Side-chain replacements in a minibinder against an MPN domain protein

The target was an MPN domain-containing protein from unclassified Opitutaceae.

Target sequence: MRIYEIKLTYNLIQSGPAEALNCAAKVVAYMQGAFDAYPEQEMCYLICLNRKLKPTARIMITLGTQSASLLTPREFYRAAIAASASTVIAVHNHPSGHPGPSHADIQVTRQLRECGRILDIPLEDHIVIGTKEDDPLGLGYFSFREQGLI

Starting binder sequence: MFRFVVIALVDPNDPDYPANVDRARRAAFSRFLDLVEGRFRRARREGRFTEVLQRTEPLGGGLVRFTFTQIIQ

Folding the sequences together gives this model.
Amino acid sequence: MRIYEIKLTYNLIQSGPAEALNCAAKVVAYMQGAFDAYPEQEMCYLICLNRKLKPTARIMITLGTQSASLLTPREFYRAAIAASASTVIAVHNHPSGHPGPSHADIQVTRQLRECGRILDIPLEDHIVIGTKEDDPLGLGYFSFREQGLI
Amino acid sequence: MFRFVVIALVDPNDPDYPANVDRARRAAFSRFLDLVEGRFRRARREGRFTEVLQRTEPLGGGLVRFTFTQIIQ
Repeated sequence: MRIYEIKLTYNLIQSGPAEALNCAAKVVAYMQGAFDAYPEQEMCYLICLNRKLKPTARIMITLGTQSASLLTPREFYRAAIAASASTVIAVHNHPSGHPGPSHADIQVTRQLRECGRILDIPLEDHIVIGTKEDDPLGLGYFSFREQGLI
Repeated sequence: MFRFVVIALVDPNDPDYPANVDRARRAAFSRFLDLVEGRFRRARREGRFTEVLQRTEPLGGGLVRFTFTQIIQ
């Protein structure tokens, strides 16, 4: 039996200092390719940011057959604390390509926001990644902040 | 690159098998974070980007392998 490791590779688009992730479109661009290894599974990433909103870490938090119900605030913020994040962004995909959040996505987002307030590690956004083809609005992502839900 | 591997035995016939695998994964991830916390701090001080990936592999016979990888760039 042979075992192969899958290694994700991405290229820097910009040669200067990393750009601040101060809007959802920049986060979506930053996440390009990050969901390619398991296209049929929901994956959740934690993006750790410094005080200038520049990324310092990107951490795969969940990889499973179930939706955001497997994501817990405890695991998410344990990783954020370990990485010394000043603020955080949550990003997950919908394998269907439809970026609209489920009821479970809405509930976990509320929990992450509250925990972030208490820990003084604010949740800046939660972004659901789909595809432009399967998004009725043609955008290909849903941002909780842009939609006024956080 | 730092890699941490845990192998757990989980009863594949238990109706709660998916939840039990996830519980084992979360325990292993917590141990991993304890091991790499100092590496995160160093990378942060040096302005180096960190990526963490994980993989879950059923091996048969109730054995499940969890692999966690930290890459500092």

All structures and binding outcomes described here were predicted, and none was measured.

The first step combined R3→Q and T50→V. On the binder's first strand, R3 had formed a salt bridge with target E5; on its second, T50 had made backbone hydrogen bonds with target T56 and R58. The swap was predicted to leave a stronger binder, which became the running best. Q3 had no stable contact, V50 kept the backbone bonds, and binder R26 gained a hydrogen bond to target T72. Valine may have suited the paired strands, although neither replacement was isolated.

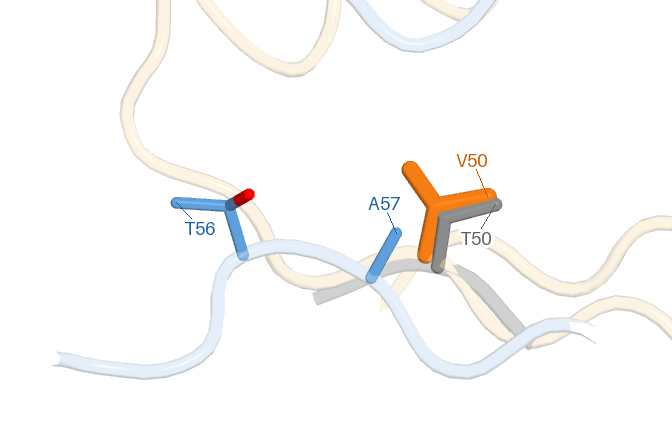
T50→V beside target T56 and A57, with the old side chain gray, the new one orange and target residues blue. These views use one predicted model apiece and draw its polar contacts as dashes; only those that persist from model to model count as bonds in the text.

Next came R26→V and V52→M. R26, in the binder's helix, had bonded to target T72 and E75, while strand residue V52 had paired with the backbone of target R58 and M60 and rested against I59. This variant was predicted to bind less tightly than the running best. V26 only grazed E75, and M52 kept its contacts, but binder E37 and R44 lost theirs with target A82 and S84. The longer methionine may have shifted the fit.

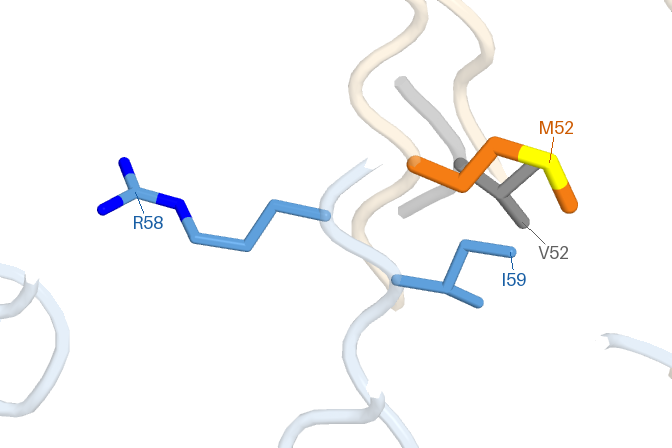
V52→M near target R58 and I59.

P18→H and R26→M replaced helix residues that had touched target T65, and T72 and E75, respectively. The binding prediction was about unchanged, and the running best stayed. H18 merely brushed target Q66, and M26 brushed T72 and E75, so the arginine's polar bonds appeared dispensable.

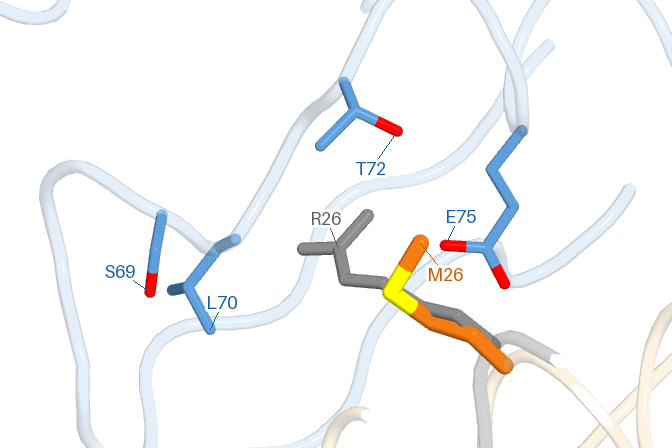
R26→M near target T72 and E75.

D34→S in the helix and E51→F in the second strand removed salt bridges to target R78 and R58, respectively. Together they rendered the binder far less potent in prediction. No reliable complex emerged. Losing both acidic partners of these arginines may have been too costly.

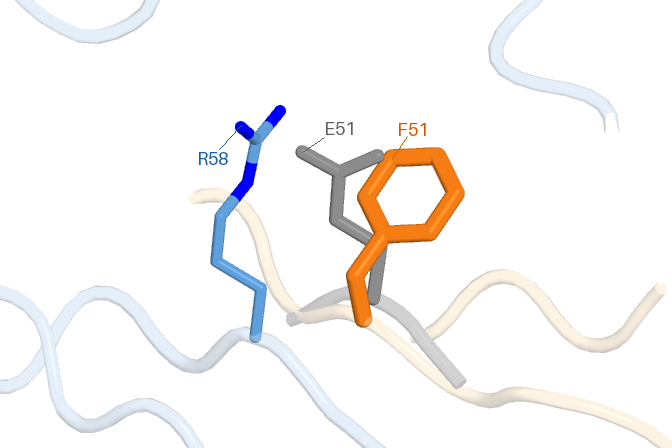
E51→F beside target R58, overlaid on the earlier design's pose.

E37→D and R44→G shortened helix side chains. E37 had reached target R78 and A82, and R44 had lain against target T56 and hydrogen-bonded to the S84 backbone. According to the model, the pair probably lowered affinity. D37 scarcely reached A82 and G44 held no contact, suggesting that length mattered at one or both sites.

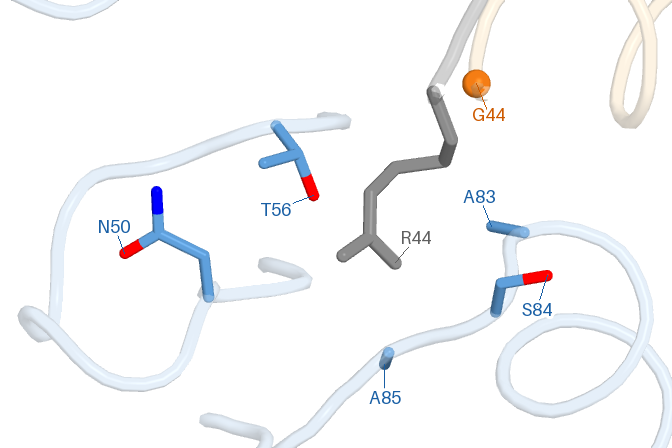
R44→G near target T56 and S84.

F29→Y and L33→V altered the helix face, where F29 had met target I61 and E75, and L33 had met R78 and A79. With these in place, the target was predicted to be engaged far worse than by the running best. The binder could not be placed confidently. A buried hydroxyl or a cavity left by the smaller valine could have been responsible.

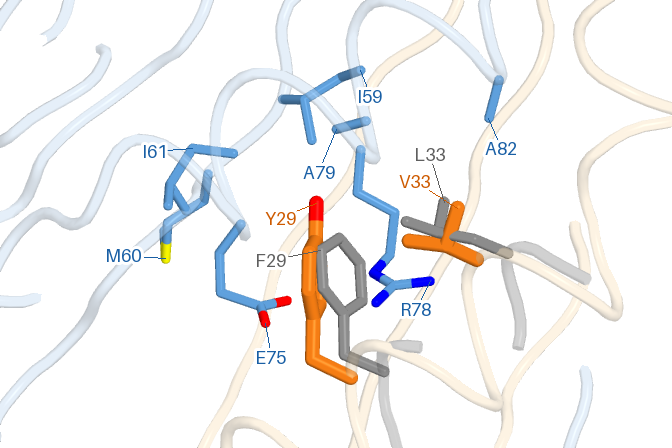
F29→Y and L33→V near target I61, E75, R78 and A79.

The next step paired D34→F, at the salt bridge to target R78, with L53→F, at a strand position that had lightly touched target Y45 and M60. The exchange was expected to leave a weaker binder. The rings only skimmed R78 and M60, and binder R26 lost its bonds to target T72 and E75. The added bulk apparently bought little useful packing.

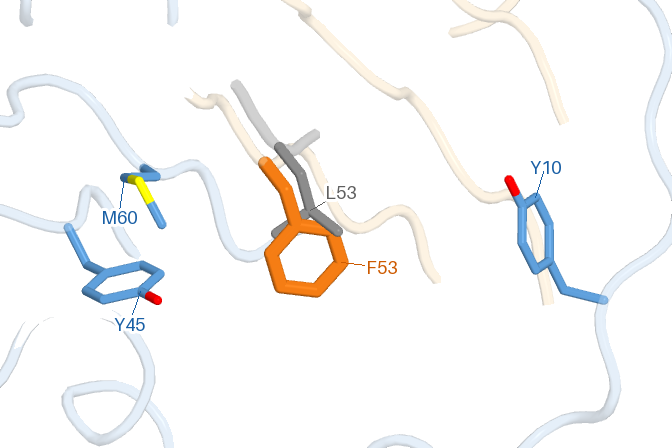
L53→F near target Y45 and M60.

F40→L and F49→M replaced aromatic residues. Helix residue F40 had covered target I59, A82 and A83, and loop residue F49 had covered Y30 and P55 through R58. The variant was expected to bind less tightly than the running best. L40 no longer reached I59, and M49 lost Y30 and P55. The broad rings probably filled these surfaces better.

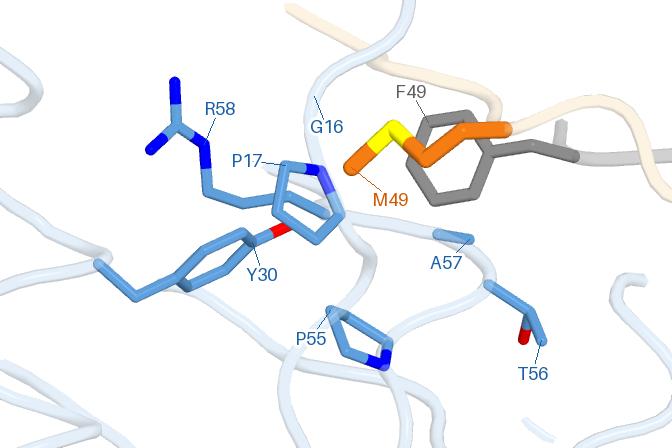
F49→M near target Y30 and P55 through R58.

R26→Q and V52→A returned to the arginine bonded to target T72 and E75 and the valine against target I59. Predicted binding was weakened. Q26 hardly touched E75, while A52 retained the backbone pairing and I59 contact. Since R26 had been replaced once without evident cost, a looser fit around alanine seemed the likelier cause.

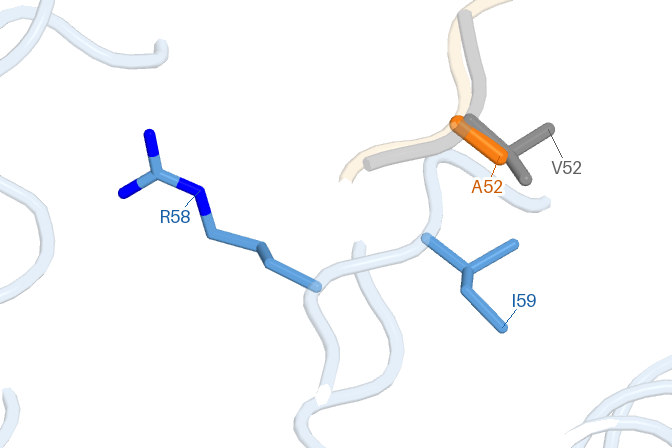
V52→A near target R58 and I59.

F29→S and F40→I removed the helix rings lying against target I61 and E75, and against I59, A82 and A83. They rendered the binder much less potent in the model. No dependable binding arrangement was found, plausibly because so much hydrophobic packing had gone at once.

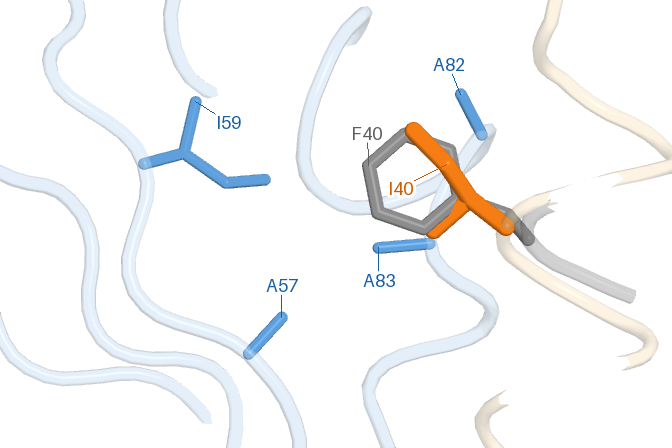
F40→I near target I59, A82 and A83, overlaid on the earlier design's pose.

R39→L changed a helix residue without a lasting target contact, and E51→D shortened the strand's partner for target R58. By the model's account, this probably reduced affinity. L39 still made no contact and D51 kept the salt bridge, although binder R26 lost its bond to target T72. The contacts offered no clear explanation.

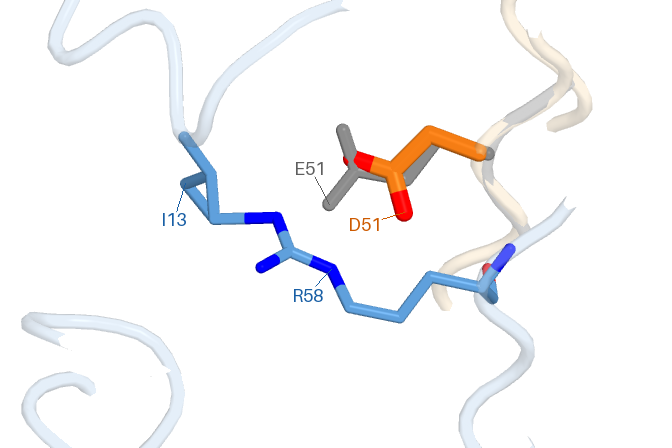
E51→D near target I13 and R58.

I7→T and T56→I fell on the binder's first and second strands. I7 had made no stable contact, and binder T56 had only grazed target Y38. With both in place, the target was predicted to be engaged better, and this became the running best. T7 made no contact either, but I56 settled against target L63. That new hydrophobic contact was the likeliest source of the gain, which came even though binder R26 lost its bond to target T72.

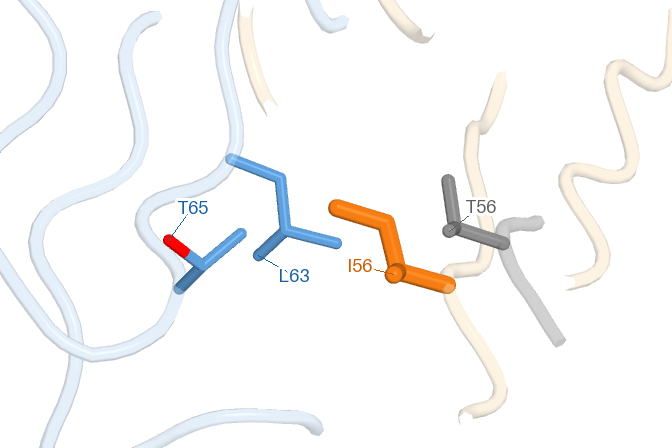
Binder T56→I near target L63 and T65.

Q3→R restored the original strand residue where glutamine had brushed target I6 and K7, and S30→N replaced a helix serine hydrogen-bonded to target R78. The swap was predicted to leave an equally good binder, and was not kept. R3 found no stable partner and N30 only brushed R78. Neither position seemed decisive, which indirectly favored T50→V as the source of the first gain.

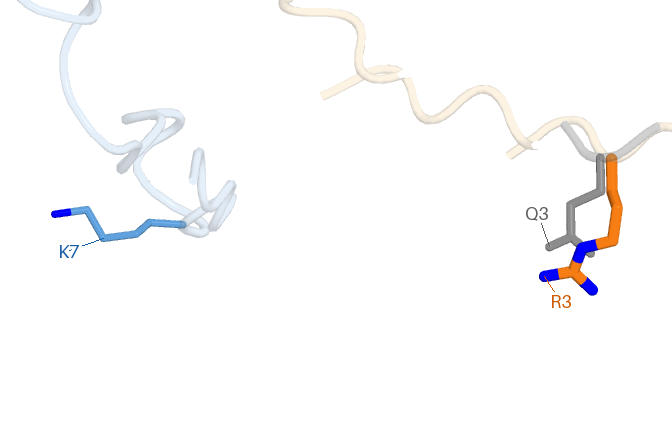
Q3→R near target K7.

R41→H changed a helix residue in slight contact with target A82 and S84, and V52→L enlarged the strand residue against target I59. This variant was predicted to bind far less tightly than the running best. Both positions kept their contacts, leaving the large drop unexplained. Poor accommodation of leucine would, however, agree with the setbacks in the methionine and alanine variants at 52.

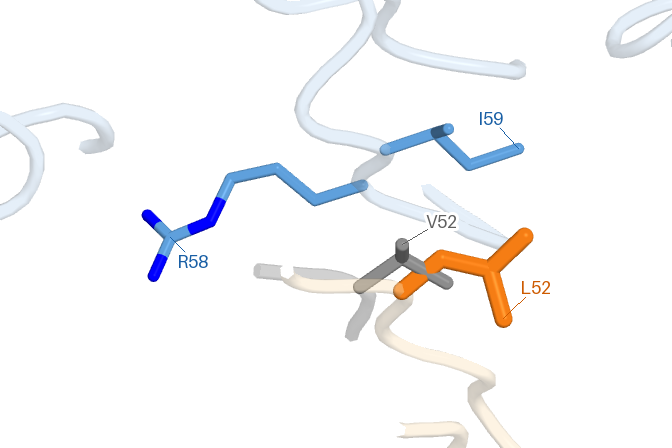
V52→L near target R58 and I59.

F4→E changed a first-strand residue with no regular target contact, and R41→K revisited the light contact with target A82 and S84. Predicted binding was essentially unchanged, and the running best stayed. E4 and K41 behaved like their predecessors, while binder I71 gained contact with target Y10. Both replaced positions appeared peripheral.

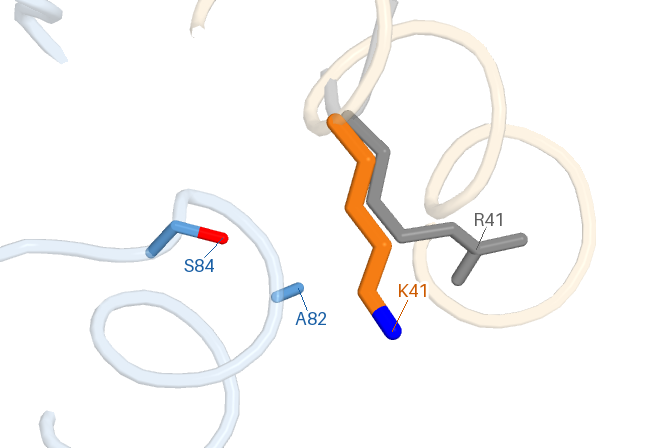
R41→K near target A82 and S84.

L33→I and D34→H altered the helix where leucine had lain against target R78 and A79 and aspartate had paired with R78. They rendered the binder neither more nor less potent in prediction, and were not carried forward. I33 touched R78, A79 and A82 only lightly, as H34 did R78. The salt bridge thus seemed expendable, and a hydrophobic residue of leucine's size adequate.

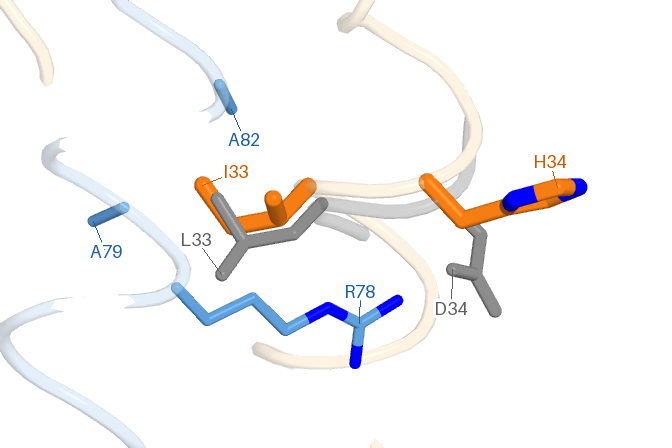
L33→I and D34→H near target R78, A79 and A82.

R25→K changed a helix residue bonded to target E75 and the I61 backbone, and V50→L enlarged the strand residue paired with target T56 and R58. In the model, they probably lowered affinity greatly. K25 kept the backbone bond but lost the salt bridge. L50 added contact with target A57, while binder F40 lost target I59. Crowding by leucine, the missing salt bridge, or both may have been responsible.

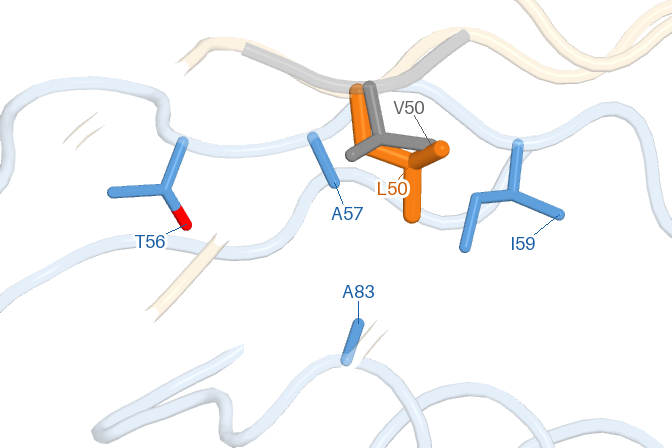
V50→L near target T56, A57, I59 and A83.

L33→Y and D34→Y put rings at the helix positions that had met target R78 and A79. With them in place, predicted engagement was far worse than for the running best. The model gave no trustworthy complex. Since isoleucine and histidine had been tolerated there, the tyrosines were probably too bulky together.

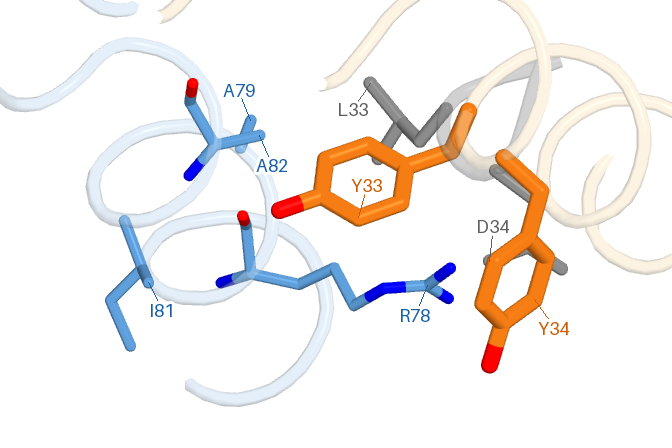
L33→Y and D34→Y near target R78, A79 and A82, overlaid on the earlier design's pose.

The best design overall carried R3→Q, I7→T, T50→V and T56→I. It was predicted to bind far better than the starting design, with a confidently modelled interface.

Final binder sequence: MFQFVVTALVDPNDPDYPANVDRARRAAFSRFLDLVEGRFRRARREGRFVEVLQRIEPLGGGLVRFTFTQIIQ

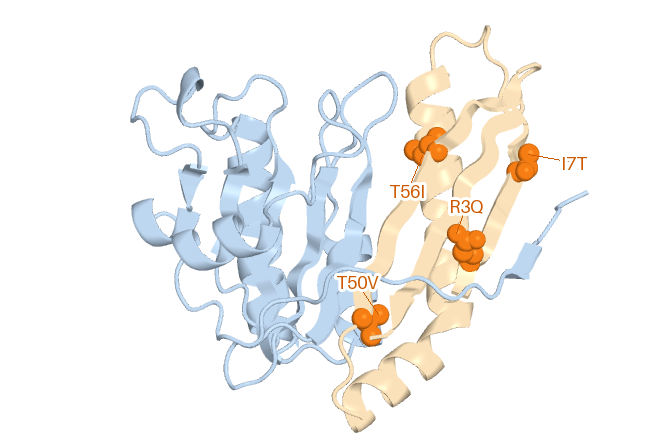
The final complex, with the target pale blue, the binder pale orange and side chains that differ from the start shown as orange spheres.

For this target, the predictions favored a binder strand paired with the backbone of target T56 through I61, beside a helix covering target I59, I61 and E75 through A83. On the binder's strand, they favored compact valines at 50 and 52, glutamate at 51 facing target R58, and isoleucine at 56 against target L63. In its helix and loop, they favored phenylalanines at 29, 40 and 49, leucine or isoleucine at 33, arginine at 25 facing target E75, and the long side chains of E37 and R44. Binder positions 3, 4, 18, 26 and 30 tolerated change, as did 34 with histidine and 41 with lysine.

The predictions disfavored enlarging either valine, shrinking V52, replacing the phenylalanines, placing tyrosines at 33 and 34, and removing the acids at 34 and 51 together. Because every step combined replacements, these preferences for individual positions remained inferences.